# Reshaping a minibinder for a sporulation protein from Evtepia gabavorous

The binder covers a mostly helical surface on a sporulation protein from *Evtepia gabavorous*. The patch is rich in arginine, lysine and histidine, and neighbouring loops contribute residues that include a tyrosine and a proline.

Target sequence: MKLILQSTLRSLGITEKYAGFSLAVTAISLCFERPSRLRSVTKEVYWETAELHGCNRSDVERNIRTVIHHAWKVNRPGLQALSEYPLLAPPSVSDFLQIMVSHLKKAMLPIQGTNAG

Starting binder, 71 residues: GAREIAESMFDPDGELDLEVWSQYFSKHSAAFDRALAELGLTDDDFFRAYYQGDLELLRRIMERFAEEIAA

Computed backbone of the complex, before any changes:
């Protein structure tokens, strides 16, 4: 899962040189493991991400939002390709988390086991 | 000083260097909040200026941010 996640972020122009990269990896991973976290993003995602990274709670959303807006500026078509619906503006962090989780679930799920093993 | 900090936020092409801004923001997020408030701007205004390439507005924001850091 994390290799696909990181590769997807890099394809959008979101690289390790941004503070929001590692925060986004954590935030998306938390939601992938338990999608119900998306119902209470501030407490279930942003505060938990801040705890895991030892950073300021108030900055997690803004750092992730920064890299989303960067992705929109440098690879809007790539960001649109991940979404099942037209993006008329950069997505919110909450919407981006859902877009990424949905993408990862499709990429991680085999259609059917074709052979034993 | 403030002018040197603000100038460091931009690359040679005049574009906002998001990596440099992010490093200052991680240490001085309250100063960034004050800078936006003093200019009568919101987070949305900053992000819009960034993705639309409004370099004039970005320079005003970064100059004020740098003043708040130095203050």
């Amino acid at each position: 899962m994390k290799l696909i996640l990181q590769s997807t972020l890099r394809s959008l122009g979101i690289t390790e040189k941004y503070a929001g990269f590692s925060l986004a990896v954590t935030a998306i991973s938390l939601c992938f493991e338990r999608p119900s976290r998306l119902r209470s993003v501030t407490k279930e995602v942003y505060w938990e991400t801040a705890e895991l990274h030892g950073c300021n709670r108030s900055d997690v959303e803004r750092n992730i939002r920064t890299v989303i807006h960067h992705a929109w500026k440098v690879n809007r078509p790539g960001l649109q390709a991940l979404s099942e619906y037209p993006l008329l503006a950069p997505p919110s962090v909450s919407d981006f988390l859902q877009i990424m989780v949905s993408h990862l679930k499709k990429a991680m799920l085999p259609i059917q086991g074709t052979n034993a093993g | 000083g403030a002018r040197e900090i603000a100038e460091s936020m931009f690359d040679p092409d005049g574009e906002l260097d998001l990596e440099v801004w992010s490093q200052y923001f991680s240490k001085h997020s309250a100063a960034f909040d004050r800078a936006l408030a003093e200019l009568g701007l919101t987070d949305d205004d900053f992000f819009r200026a960034y993705y639309q390439g409004d370099l004039e507005l970005l320079r005003r924001i970064m100059e004020r941010f740098a003043e708040e850091i130095a203050a």

The target's helices present A19, D59, R62, N63, R65, T66, H69, H70, W72 and K73, while its loops supply K17, Y18 and P90. The binder meets this surface with helices 2, 3 and 4 and a loop. All structures and binding effects here are computer predictions, not measurements. Each trial mutates the running best, initially the starting binder, and is compared with it.

## Trial 1

Q: How does E19D/F25Y/D43A affect the binder's recognition of the target?

A: Predicted recognition suffers. In the starting binder, E19 on helix 2 rests against target K17, F25 on the same helix lies against target D59, R62 and N63, and D43 on helix 4 grazes target R62 and R65. The variant cannot be placed reliably, and the effects of the shorter acid, added hydroxyl and lost charge cannot be separated here.

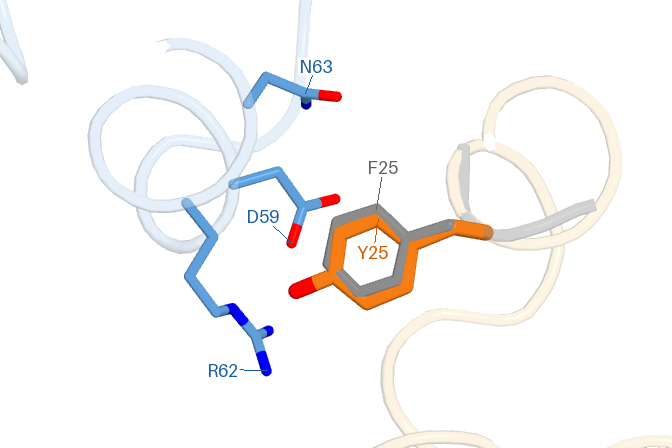
F25Y laid onto the earlier design's pose, with the old side chain gray, the new one orange and target D59, R62 and N63 blue. These views use one predicted model apiece and draw its polar contacts as dashes; the text counts only contacts that most of the models share.

## Trial 2

Q: True or false: the D33E variant binds less tightly than the running best.

A: True, it is predicted to bind less tightly. D33 on binder helix 3 forms a salt bridge with target R62. Glutamate keeps the charge but adds a methylene, so the extra reach may misplace the acid, although the variant's pose is too uncertain to show this.

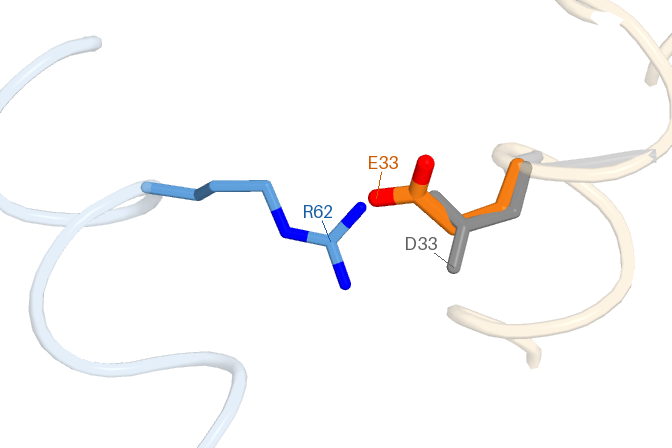
D33E laid onto the earlier design's pose, beside target R62.

## Trial 3

Q: Would the E19V variant bind more weakly than the running best, or more strongly?

A: More weakly, the prediction suggests. Binder E19 lies against target K17, whereas the valine variant finds no dependable pose. A branched hydrocarbon may be a poorer neighbour for that positively charged lysine than an acid is.

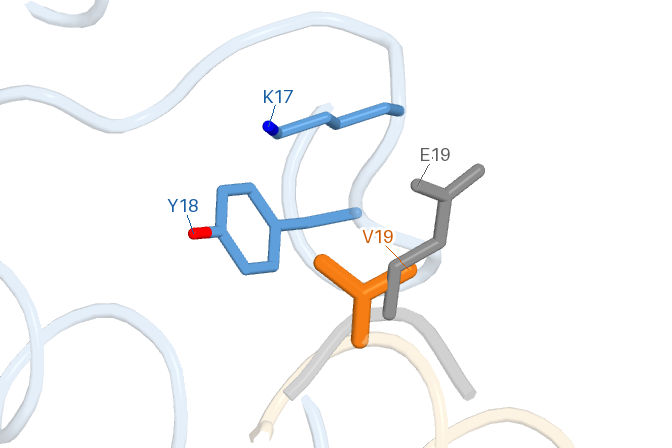
E19V with target K17 and Y18.

## Trial 4

Q: Does E19D improve binding to the target?

A: No, modelled binding is neither better nor worse, so E19 stays. The aspartate keeps the contact with target K17 and also touches target Y18. Taken with the valine result, this suggests that an acidic side chain matters more here than its exact length.

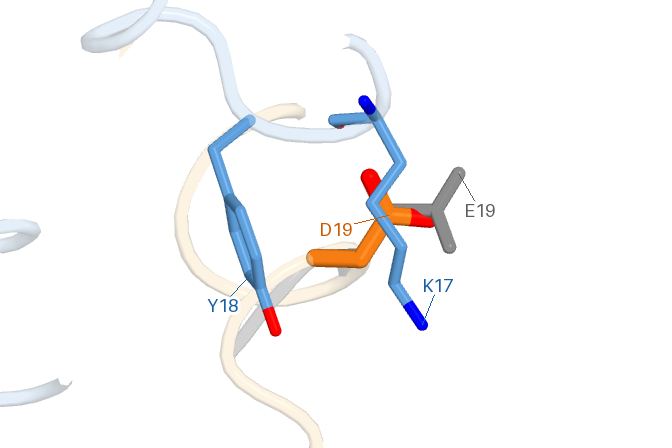
E19D with target K17 and Y18.

## Trial 5

Q: What is your best estimate: does E15D/L18H/Y51S strengthen, weaken or preserve binding?

A: It weakens binding, by the computed estimate. The binder's loop residue E15 forms a salt bridge with target K73, L18 on helix 2 nestles against target Y18, T66 and H70, and Y51 on helix 4 covers target H69, W72 and P90. The mutations could disturb any of these, and without a trustworthy pose none can be singled out.

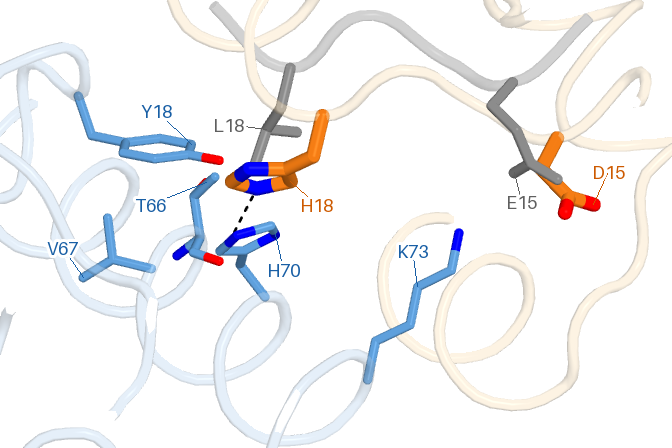
L18H and E15D with target Y18, T66, V67, H70 and K73.

## Trial 6

Q: Good or bad for binding: F47Q?

A: Bad, as modelled. F47 on binder helix 4 sits against target R65, T66 and H69. The variant has no reliable placement, but a flexible, polar glutamine probably cannot replace the broad packing face of the ring.

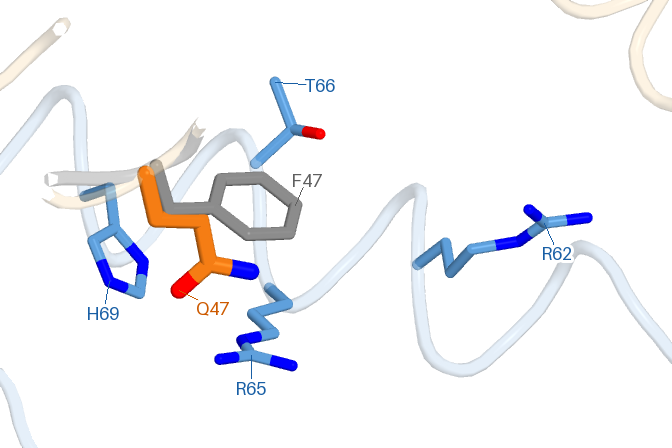
F47Q laid onto the earlier design's pose, with target R62, R65, T66 and H69.

## Trial 7

Q: Could you explain the effect of E15Q/D43E/Y51R on recognition of the target?

A: Recognition is predicted to suffer. The binder loses the charge that pairs E15 with target K73, lengthens the acid near target R62 and R65, and swaps the ring against target H69, W72 and P90 for arginine. A more positive binder may suit this basic surface poorly, though the new contacts are too uncertain to tell.

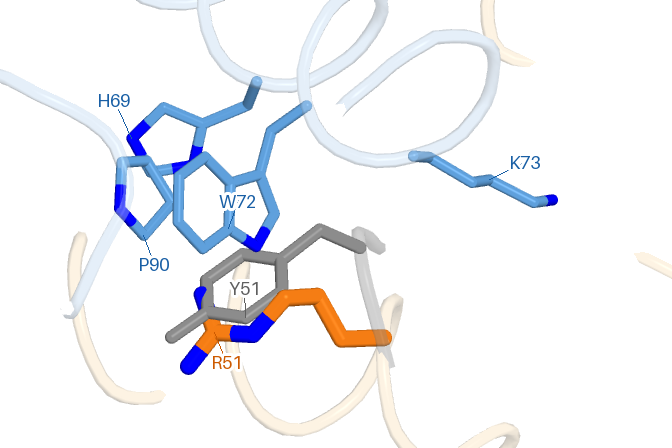
Y51R with target H69, W72, K73 and P90.

## Trial 8

Q: True or false: E19D/D43Q/D44G binds less tightly than the running best.

A: True, its computed binding is looser, and no clear pose emerges. E19D alone is about neutral, which points toward the helix 4 mutations. These remove the acids near target R62 and R65, including the salt bridge from binder D44 to R65, and glycine may also loosen the helix.

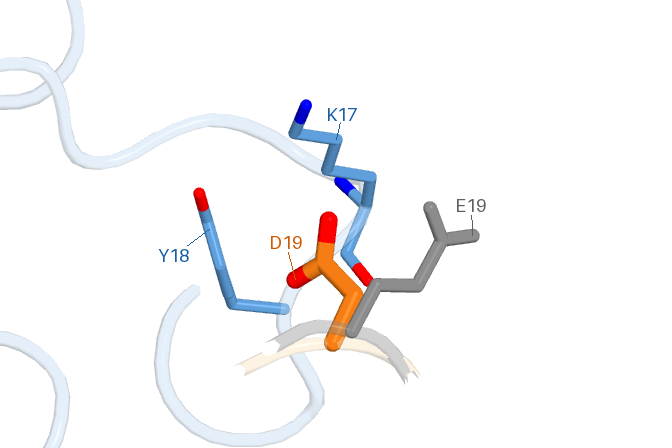
E19D laid onto the earlier design's pose, with target K17 and Y18.

## Trial 9

Q: Would the F25S variant bind more weakly than the running best, or more strongly?

A: Far more strongly, by prediction, and it becomes the running best. Binder F25 lies against target D59, R62 and N63, while serine makes no lasting contact. Elsewhere, binder E19 and S22 gain contact with target Y18, and binder W21 with target R62. Binder L18 leaves target Y18, and binder Y50 loses its packing and hydrogen bond with target H70. The bulky ring may have crowded a polar patch, so that removing it lets the binder settle differently.

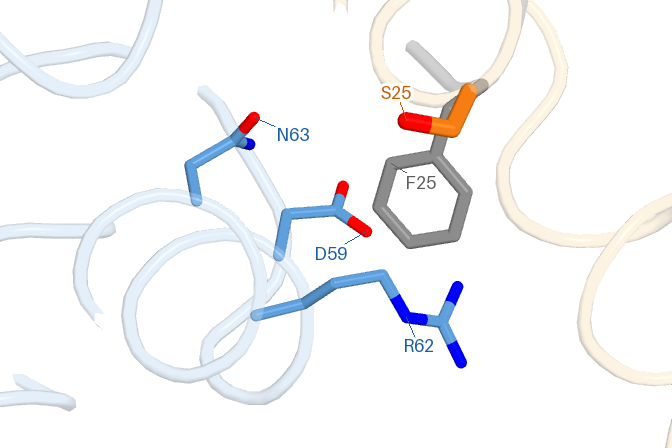
F25S with target D59, R62 and N63.

## Trial 10

Q: Is L18Q an improvement in binding?

A: No, it is a large predicted regression. Binder L18 packs against target T66 and H70. Glutamine keeps those contacts, reaches target H69 and hydrogen-bonds to the backbone of T66 and H70, while binder Y50 loses touch with target K73. The new bonds may not repay the cost of taking an amide out of water.

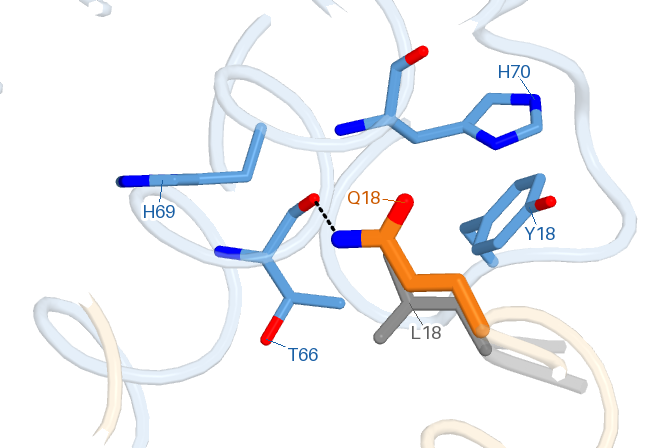
L18Q with target Y18, T66, H69 and H70.

## Trial 11

Q: Would you estimate that S25N/D33N/Y51E strengthens, weakens or preserves binding?

A: It strengthens predicted binding, and all three mutations enter the running best. Binder N25 gains a hydrogen bond to target R62, and N33 holds the same arginine by a hydrogen bond in place of a salt bridge. Binder E51 keeps the tyrosine's contacts with target H69 and P90 and adds a hydrogen bond to H69. Hydrogen bonds from binder S26 to target N63 and binder S29 to target R62 disappear. The new polar contacts plausibly outweigh these losses, but no single mutation can take the credit.

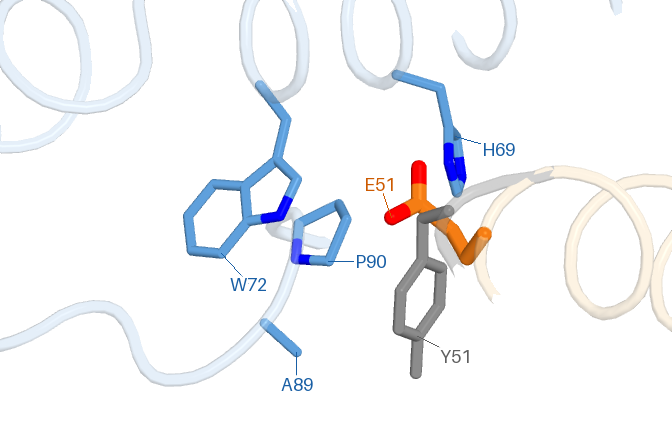
Y51E with target H69, W72, A89 and P90.

## Trial 12

Q: Good or bad for binding: L18V/N25F/E51D?

A: Very bad, according to the prediction. Binder V18 touches target Y18 instead of T66 and H70. Binder F25 trades the hydrogen bond to target R62 for its old packing, and the shorter D51 keeps target H69 but loses P90. Binder Y50 regains its contacts with target H70 and K73. The interface thus partly resembles the starting one, although the mutations' separate effects are unknown.

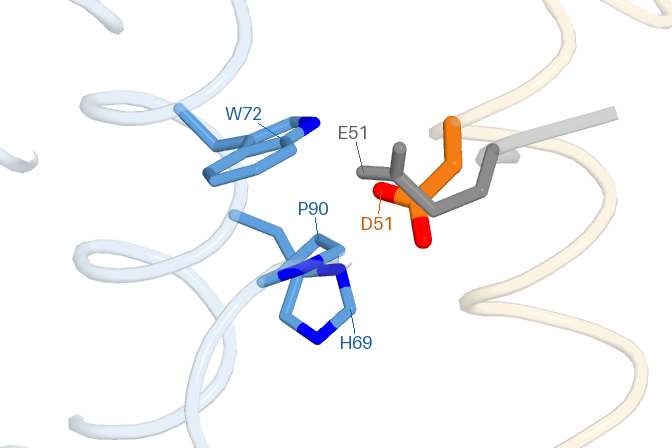
E51D with target H69, W72 and P90.

## Trial 13

Q: What does D44A do to recognition of the target?

A: Modelled recognition suffers. D44 on binder helix 4 forms a salt bridge with target R65, which alanine hardly reaches. Since alanine suits helices well, the lost charge pair is the likely cause.

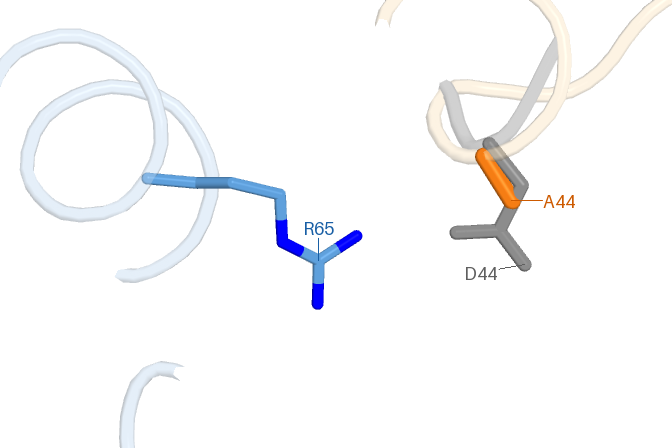
D44A with target R65.

## Trial 14

Q: True or false: S22Y/F32D/E51H binds less tightly than the running best.

A: True, it is expected to bind far less tightly. Binder S22 on helix 2 touches target Y18, F32 on helix 3 leans on target R62, and E51 hydrogen-bonds to target H69. Crowding at 22, lost packing at 32 and lost charge at 51 are all possible causes, but the variant gives no credible pose to distinguish them.

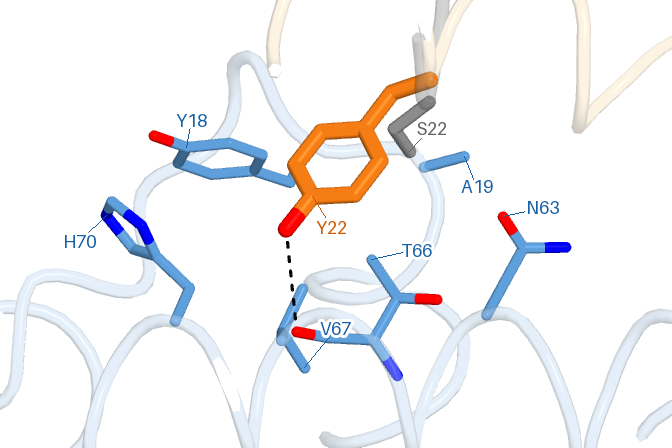
S22Y with target Y18, A19, N63, T66, V67 and H70.

## Trial 15

Q: Would the E15K variant bind more weakly than the running best, or more strongly?

A: Probably neither: predicted binding is roughly equal, and E15 stays. The salt bridge to target K73 vanishes, and the lysine finds no steady partner. A charge pair made from a loop may contribute little, perhaps because water competes for it.

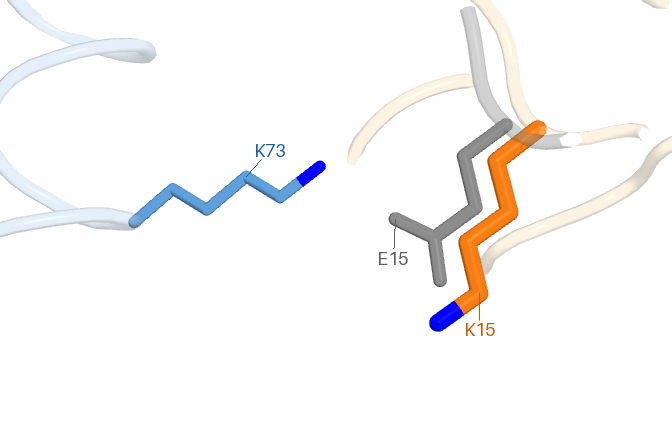
E15K with target K73.

## Trial 16

Q: Does the F47W variant represent an improvement in binding?

A: No, the computation shows a regression. Binder F47 now packs against target R62, R65, T66 and H69. Tryptophan loses R62, and binder L18 loses target T66, suggesting that the larger ring disturbs a close fit.

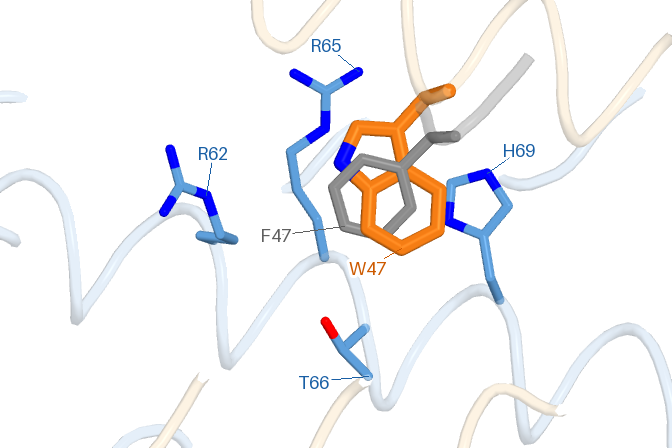
F47W with target R62, R65, T66 and H69.

## Trial 17

Q: By your best estimate, does D43Q strengthen, weaken or preserve binding?

A: It greatly weakens binding, by this prediction. Although D43 only grazes the target in the starting binder, it forms a salt bridge with target R62 in the running best. The variant cannot be positioned with confidence, plausibly because neutral glutamine removes that anchor.

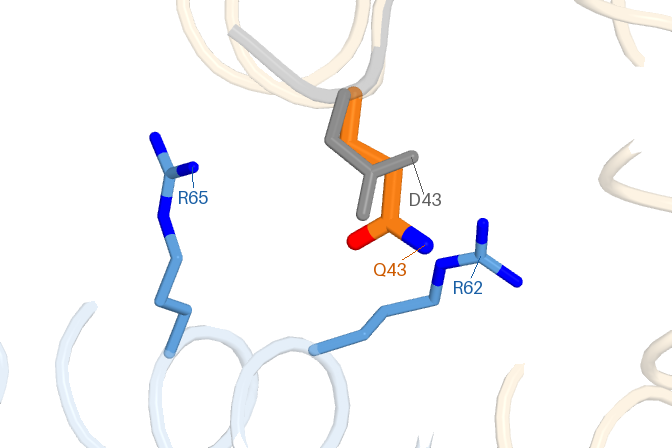
D43Q laid onto the earlier design's pose, with target R62 and R65.

## Trial 18

Q: Good or bad for binding: N33G/Y50H/E51N?

A: Very bad for predicted binding. Glycine at binder position 33 gives up the hydrogen bond to target R62. On binder helix 4, H50 only brushes target H69, where tyrosine packs, and N51 loses H69 while keeping target P90. Binder S29 gains a backbone hydrogen bond to target R62, which apparently cannot offset the combined losses.

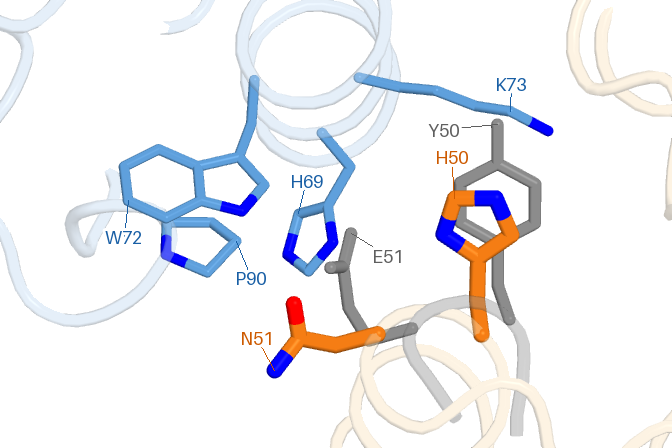
E51N and Y50H with target H69, W72, K73 and P90.

## What this target wants from a binder

The overall best is the design from trial 11, which differs from the start by F25N/D33N/Y51E. It has a confidently modelled interface and is predicted to bind far better than the starting binder.

Final sequence: GAREIAESMFDPDGELDLEVWSQYNSKHSAAFNRALAELGLTDDDFFRAYEQGDLELLRRIMERFAEEIAA

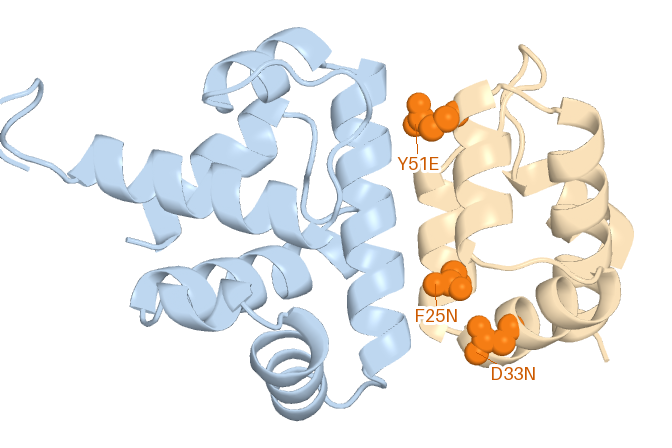
The whole final complex, with the target pale blue, the binder pale orange and the side chains that differ from the start as orange spheres.

The predictions favor a closely fitted nonpolar core around target T66, with leucine at binder position 18 and phenylalanine at 47. Glutamine at either position fares worse, as does tryptophan at 47. Beside that core, they favor aspartates at binder positions 43 and 44, paired with target R62 and R65.

At binder position 25, they favor a small polar side chain over an aromatic ring. Asparagines at 25 and 33 facing target R62, together with glutamate at 51 facing target H69 and P90, are supported as a group. Binder position 19 accepts either acid beside target K17, and position 15 tolerates a charge reversal.

The predictions argue against valine at binder position 19, glutamate at 33, and neutralising 43 or 44. They also caution against judging a mutation by its added contacts, since L18Q gains hydrogen bonds and fares far worse, while F25S gives up its own packing and fares far better.